Designing a minibinder for an Oxalobacter formigenes acetyltransferase

The target is a GNAT family acetyltransferase from Oxalobacter formigenes.

Target sequence: MEPIMQYRIASPADYGQLAHLYWTYASEENDSPEFDENAFTRRFHAFLKACMGVDYICWVAEEAGRIVSVVYIGMLEKMPSLSEERLRIGYVANVFTLPALRNREIAAGLMDTVQDWARTHSFETLFVLPGEKSVPFFERQAFSADNGIMGYSFRKD

Starting binder: MAFDVDLDDDNYENQKEQLAFLLKQFFGGDSSSSLSSDDRREIKSLILQLLDKLRKQKKDGKFPVFFANFS

Modelled complex:
Amino acid sequence: MEPIMQYRIASPADYGQLAHLYWTYASEENDSPEFDENAFTRRFHAFLKACMGVDYICWVAEEAGRIVSVVYIGMLEKMPSLSEERLRIGYVANVFTLPALRNREIAAGLMDTVQDWARTHSFETLFVLPGEKSVPFFERQAFSADNGIMGYSFRKD
Amino acid sequence: MAFDVDLDDDNYENQKEQLAFLLKQFFGGDSSSSLSSDDRREIKSLILQLLDKLRKQKKDGKFPVFFANFS
Repeated sequence: MEPIMQYRIASPADYGQLAHLYWTYASEENDSPEFDENAFTRRFHAFLKACMGVDYICWVAEEAGRIVSVVYIGMLEKMPSLSEERLRIGYVANVFTLPALRNREIAAGLMDTVQDWARTHSFETLFVLPGEKSVPFFERQAFSADNGIMGYSFRKD
Repeated sequence: MAFDVDLDDDNYENQKEQLAFLLKQFFGGDSSSSLSSDDRREIKSLILQLLDKLRKQKKDGKFPVFFANFS
């Protein structure tokens, strides 16, 4: 029987797995893992406790209790204005899927869920600074340099 | 605090690098870079201004800032 992939916002019960996943990500980026894994994960766990729900929201893809993909969204709140209904902007700070699972469209399904959630939760947009390797992924997710708010509101000379 | 940001710079890649720097300052988890409330407001204001400029500017860079459309 195929396990069902679940997409959800992380809770404090997830912070241990998230810290380990971030260590895995950081270790891939560093050829010399001189850092103490326990010290690193303790520090990242403290970061999650302090910042999650304030500056960040983390979305996860879970399969059979195992978190296999994450999206970190940094949140910016704009000042209210008479013409502005959506006051949030989300920064896609990190997208990571376990290497062995990267060909299963897991990150795409997770990002679809995140975008639907943002659309219904007062987000004006989500933005990302993609690198060369991630451009095709974000283009498939309908991100582009030309996506603006409503298209009409910024025409001035 | 002195932030090395030039909002009059029209070079897309320079604007993108400034944005990346400010995002690291605002969202970074480095405990040694705790920001005052005034500094956080100033950095957020600069981020929003740069995003607005980058959205309106003709793309000249290799990997422009990408936005999702929520119509």

All structures and binding changes here are computed predictions, not laboratory measurements.

Would the binder mutations R55->Q + F63->N + F70->A strengthen its grip on the target? No, the predicted grip is weaker than that of the baseline, the best design so far, which here is the starting binder. Q55 loses arginine's salt bridge to target E124, and N63 leaves target E132 and V135. F70 lies against target Q115, A118, R119 and F123 through L126, whereas the small A70 only grazes E124 and T125. Any of these losses could contribute.

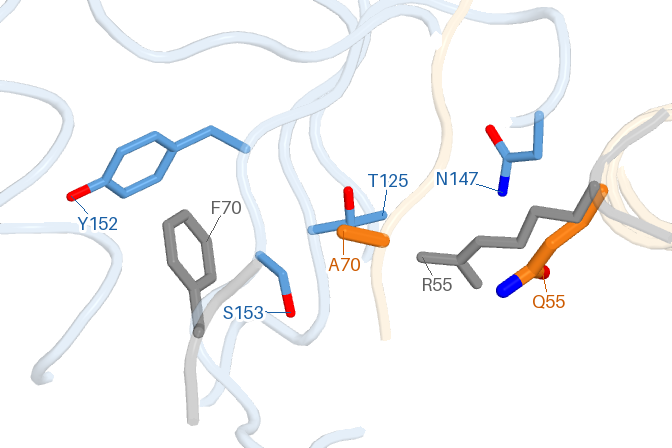
F70->A and R55->Q near target T125 and N147, with the old binder overlaid on the new pose, old side chains gray, new ones orange and target residues blue. Dashes in these pictures mark polar contacts in a single prediction; the text follows the consensus of the predictions, so the two can differ.

True or false: A20->E + R55->K + N69->K would boost the binder's affinity. False; predicted affinity drops sharply, and no reliable complex emerges. In the baseline, binder A20 brushes target L129, R55 pairs with target E124, and N69 rests against target N147. Lysine preserves the charge at 55, but a glutamate beside the oily L129 may be costly.

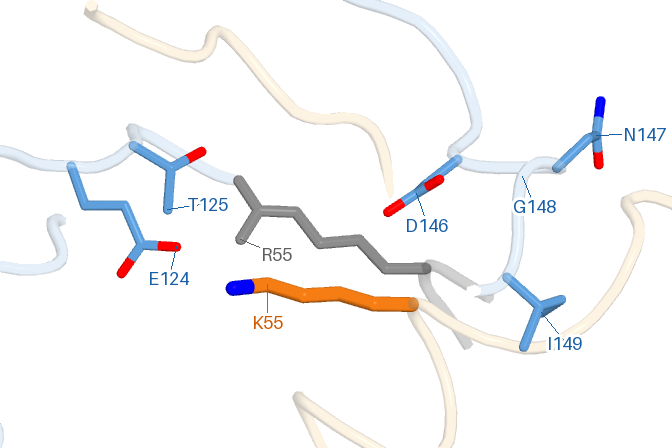
R55->K with target E124, T125 and I149.

Might you tell me whether R55->V + F63->L + A68->G makes a weaker binder? Yes, much weaker in the prediction. The binder shifts, and none of the new residues keeps a lasting hold on the target. A68 had tied the binder's strand to target T125 and L126 through backbone hydrogen bonds. Flexible glycine may loosen that pairing, though the salt bridge at 55 and the ring at 63 disappear too.

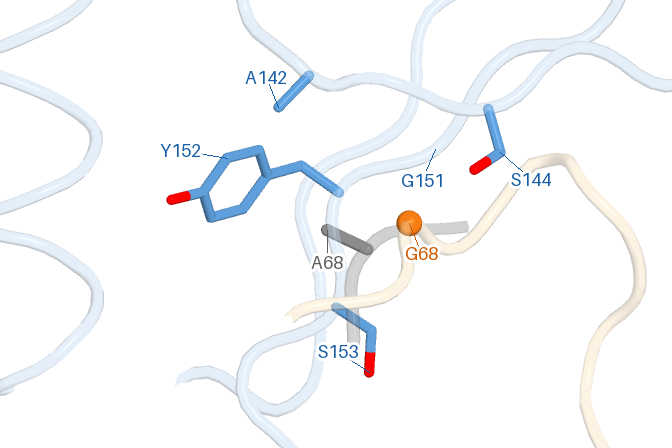
A68->G near target A142, S144 and G151, with the old binder overlaid on the new pose.

Would R40->V + F67->E + F70->Q tighten the grip? No, the predicted grip is far weaker, with no dependable placement of the binder. Valine cannot reproduce the salt bridge from binder R40 to target D55. The other mutations put polar groups in place of rings that cover target F127 and the patch around target F123, probably sacrificing buried nonpolar surface.

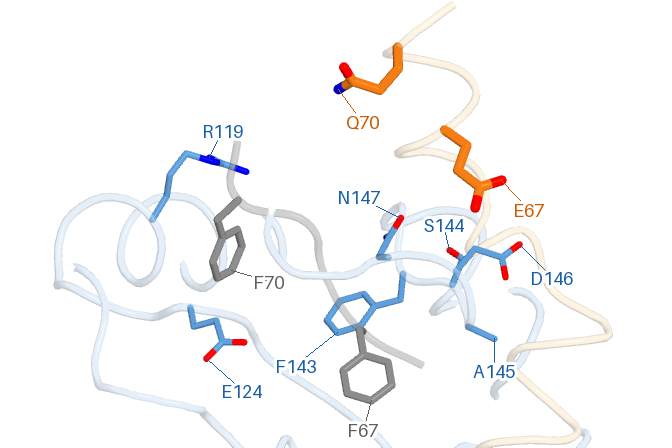
F70->Q and F67->E overlaid on the baseline's pose, near target R119, E124 and S144.

True or false: F66->A + N69->E + F70->V would raise affinity. False; computed affinity falls steeply. Binder F66 pairs its backbone with target V128 and nestles among target P130, V135, F138 and F143. In the shifted complex, A66 bonds to the backbone of target G151 instead, while E69 and V70 lose touch with the target. Shrinking both large rings plausibly removes what holds the strand in register.

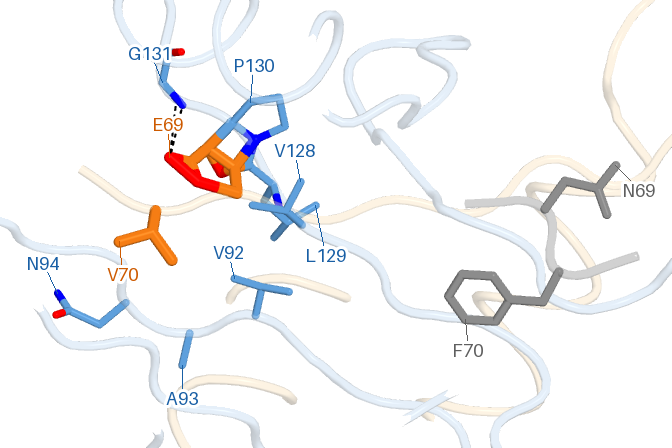
F70->V and N69->E near target V128, L129 and P130, with the old binder overlaid on the new pose.

I wonder whether L19->E + F27->Q + F67->M weakens the binder. Yes, it is predicted to be far weaker, and its position becomes uncertain. In the binder's first helix, L19 meets target L129, and F27 sits among target Y56, G74, L76 and Y91. Polar replacements seem ill suited to these largely nonpolar surfaces. M67 remains hydrophobic but lacks the ring that meets target F127.

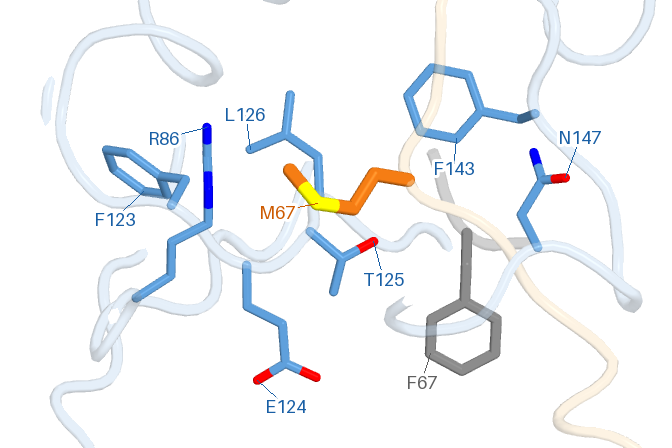
F67->M overlaid on the baseline's pose, near target T125, L126 and F143.

Would K44->I + F66->L + N69->K strengthen the hold? No, the modelled hold weakens greatly, leaving no trustworthy structure. Isoleucine cannot make the hydrogen bond from binder K44 to the backbone of target E77. Leucine may underfill the space F66 occupies, and K69 adds charge beside target N147. Their separate effects are unknown.

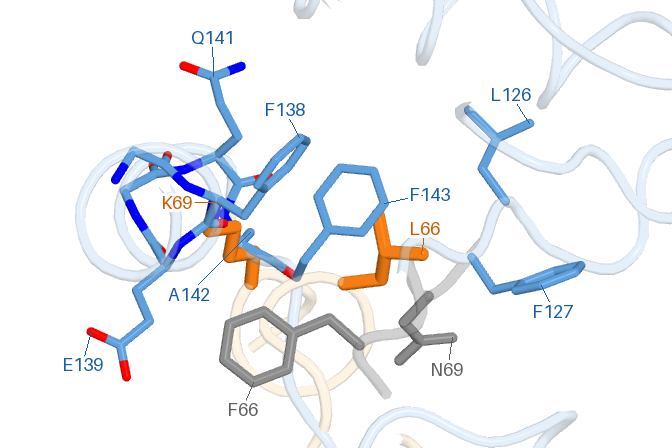
F66->L and N69->K overlaid on the baseline's pose, near target F127, E139 and F143.

True or false: F26->P + F63->V + F66->W would improve affinity. False; expected affinity plunges, and the binder finds no convincing fit. Proline removes the ring touching target L76 and may distort the binder's first helix. V63 offers less surface to target E132 and V135, while tryptophan, though aromatic, could be too bulky at 66.

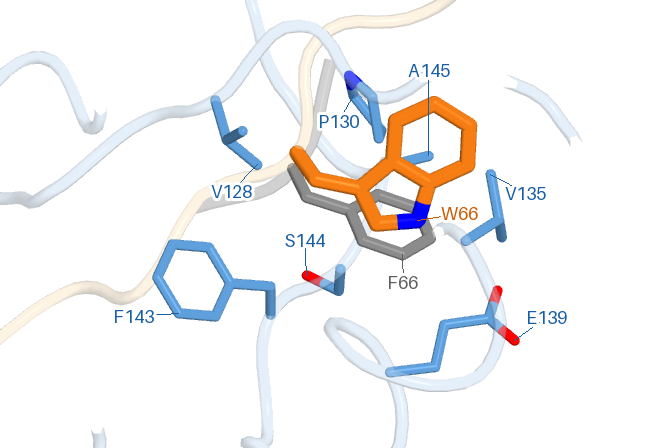
F66->W with target V128, V135, E139 and F143.

Could you say whether L23->I + F63->N + V65->M gives a weaker binder? Yes, weaker as predicted. Binder I23 keeps target Y91 and F127 but loses L129, and N63 keeps target E132 but loses V135. Like valine, M65 touches target F127 and L129. New contacts elsewhere, including binder S71 with target R86, apparently fail to offset the thinner nonpolar packing.

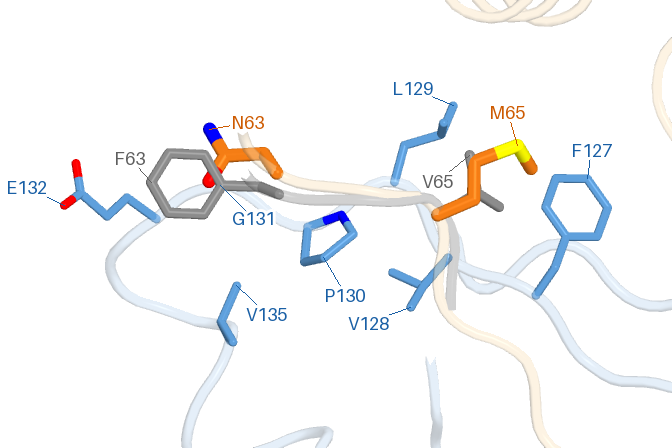
V65->M and F63->N with target F127, L129, E132 and V135.

Would F26->I + R55->Y + F66->Q firm up the grip? No, the predicted grip weakens, and the binder sits differently. I26 trades target L76 for a glancing contact with target Y56, and Y55 forms no salt bridge. Q66 abandons the site around target V135 and F143, which suggests that a flexible amide is a poor substitute for the ring.

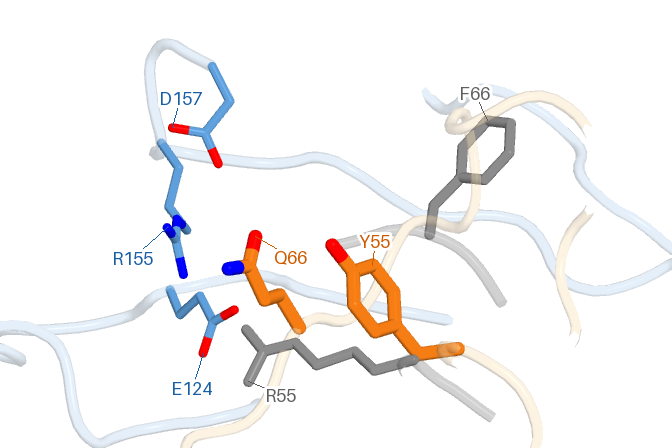
F66->Q and R55->Y near target E124, R155 and D157, with the old binder overlaid on the new pose.

True or false: L23->M + K44->L + L51->K would increase affinity. False; predicted affinity is far lower, with no credible bound arrangement. Binder L23 and L51, on separate helices, both lean against target F127. A lysine at 51 would bring charge to that hydrophobic meeting point, a likely penalty. L44 also lacks the amine needed to bond with the backbone of target E77.

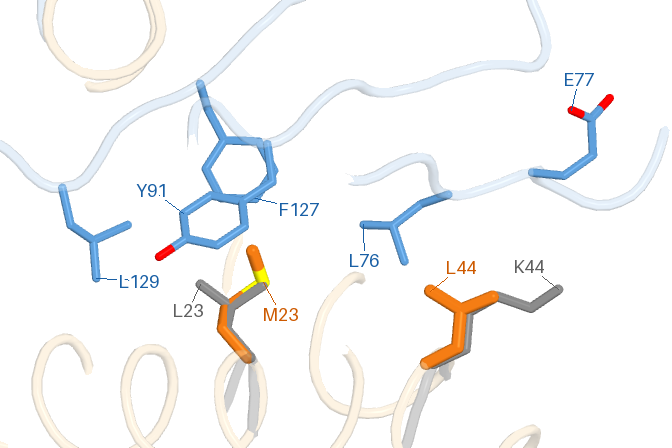
K44->L and L23->M overlaid on the baseline's pose, near target L76, E77, Y91 and F127.

I was wondering if D9->S + K58->P + F66->Y makes the binder weaker. Not weaker; it is predicted to be stronger, and all three mutations enter the baseline. Binder Y66 retains the backbone bond to target V128 and most of the ring's neighbours, apart from target F138. Its hydroxyl allows a new hydrogen bond to target E139. That is a plausible source of the gain, although loop residues S9 and P58, which make no persistent target contact, could help indirectly.

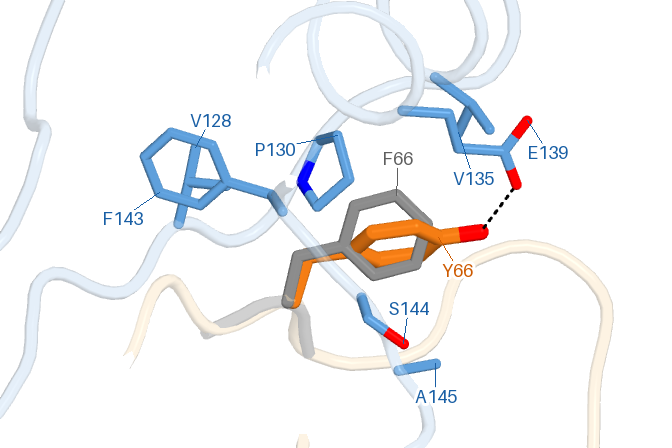
F66->Y with target V128, V135, E139 and F143.

Would F26->K + G29->P + N69->T strengthen this baseline's grip? No, the computed grip is much weaker, and the complex cannot be placed reliably. Binder F26 rests on target L76, G29 skims target F47, and N69 now hydrogen-bonds to target T125. Threonine can also form hydrogen bonds, so the charged K26 beside a leucine is a reasonable suspect, though this trial cannot separate the mutations.

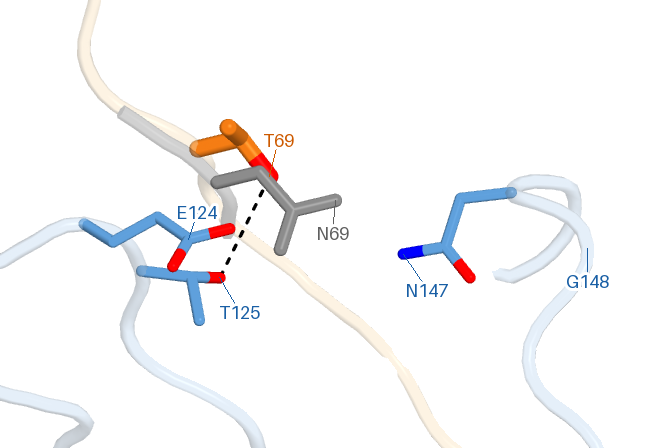
N69->T with target E124, T125 and N147.

True or false: Q15->N + G29->P + S33->M would lift affinity. True, predicted affinity rises, and all three mutations are carried forward. In the binder's loop after the first helix, P29 now presses against target F44 and F47, while M33 reaches target A46 and F47, where serine made no regular contact. N15 stays clear of the target. Covering this hydrophobic helix face probably outweighs the contacts lost elsewhere, such as binder L19 with target L129.

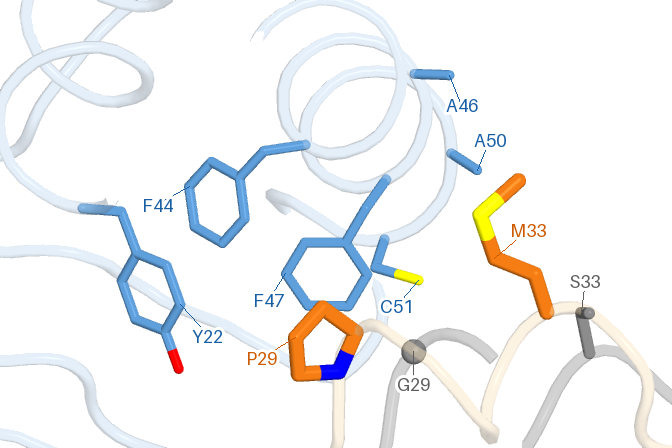
G29->P and S33->M with target F44, A46 and F47.

Might N14->K + F26->K + R55->Q leave the binder weaker? Yes, far weaker by prediction, with no well-defined complex. Binder N14 is away from the interface, F26 now only brushes target D55 and L76, and R55 supplies the salt bridge to target E124. Losing that bridge could matter, but K26 again accompanies a large decline.

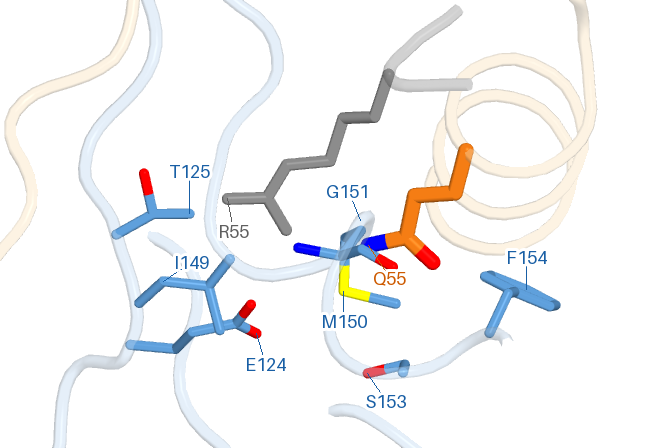
R55->Q overlaid on the baseline's pose, near target E124, T125 and I149.

Would K16->V + F26->K + D60->T improve the grip? No, the predicted grip is again much weaker and the binding position unresolved. Binder K16 only skims target L129, and D60 has no stable target partner. F26->K recurs, yet the light target contacts of F26 hardly explain such a loss. Its ring may help support the binder's own fold.

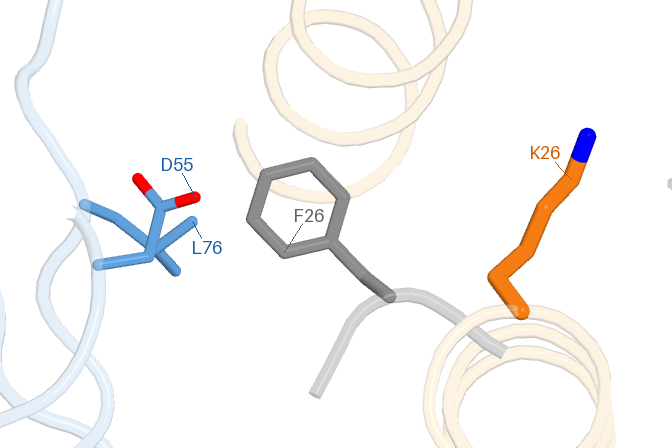
F26->K overlaid on the baseline's pose, near target D55 and L76.

True or false: K16->V + P64->K + N69->T would boost affinity. False; predicted affinity stays about level, and the baseline is kept. Binder V16 settles against target L129, K64 still touches target A145, and T69 preserves the hydrogen bond to target T125. Gains may be offset by losses elsewhere, including the bond from binder Y66 to target E139. Since V16 and T69 are tolerated here, suspicion of K26 grows.

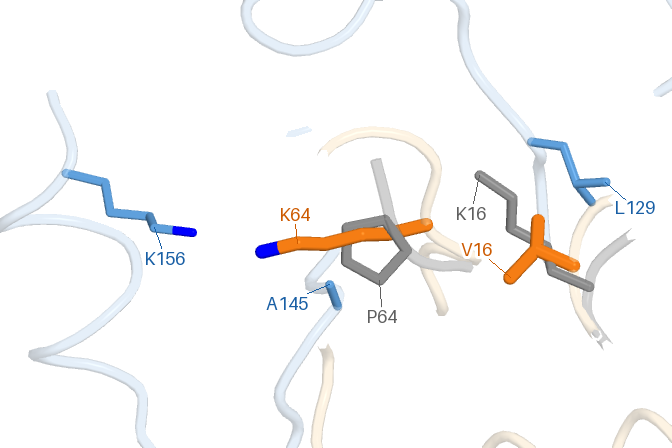
P64->K and K16->V with target L129 and A145.

Could you tell me if N14->K + S31->E + R55->Q makes a weaker binder? Not weaker, just about equivalent in the prediction, so the baseline stands. Binder K14 and E31 stay off the target. Q55 gives up the salt bridge to target E124, but its backbone bonds to target N147, and binder Q57 and P58 gain contacts that may compensate. The same K14 and Q55 fared far worse alongside K26, which again points to position 26.

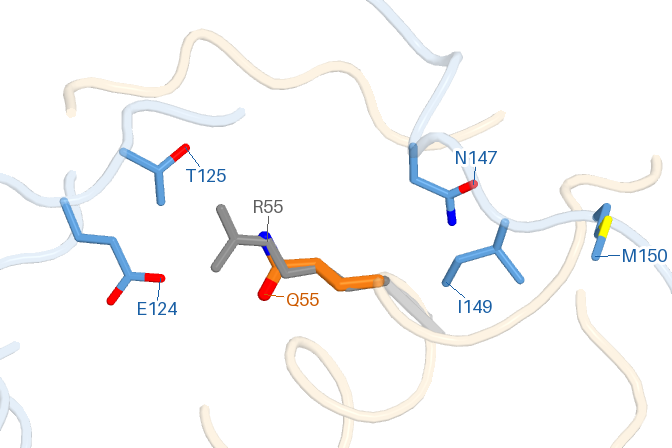
R55->Q with target E124, N147 and I149.

The best design overall carries D9->S + Q15->N + G29->P + S33->M + K58->P + F66->Y. It is predicted to bind more strongly than the starting binder, with a confidently modelled interface.

Final binder: MAFDVDLDSDNYENNKEQLAFLLKQFFGPDSSMSLSSDDRREIKSLILQLLDKLRKQPKDGKFPVYFANFS

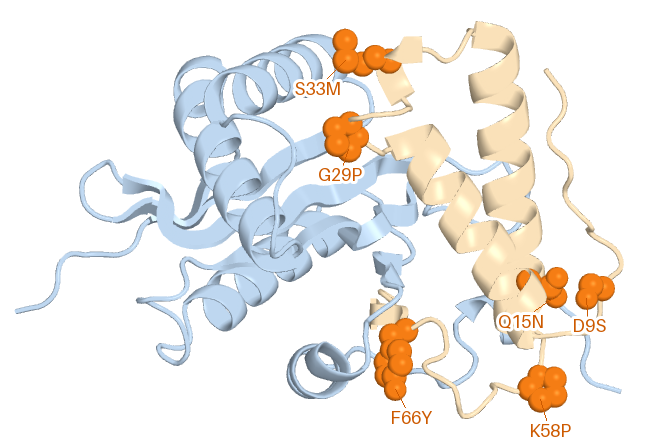
The final complex, with the target pale blue, the binder pale orange and side chains that differ from the start as orange spheres.

What does this target want from a binder? The predictions favor a strand at binder positions 66 to 68 whose backbone pairs with target V128, S144 and L126, with aromatic side chains at 66, 67 and 70. Tyrosine suits 66, where it can also reach target E139. They favor hydrophobic residues at binder 23, 51 and 65 around target F127, phenylalanine at 27 beside target Y56 and Y91, and phenylalanine at 63 beside target V135. Nonpolar loop residues at 29 and 33 extend the interface over target F47.

Binder R40 and R55 supply salt bridges to target D55 and E124, although the latter appears dispensable, and positions 16, 64 and 69 accept some variation. The predictions argue against lysine at 26, shrinking the rings at 66 and 70, putting charge against the hydrophobic patches, and adding glycine to the strand or proline to the first helix. Because the mutations always came in groups, each of these preferences remains an inference.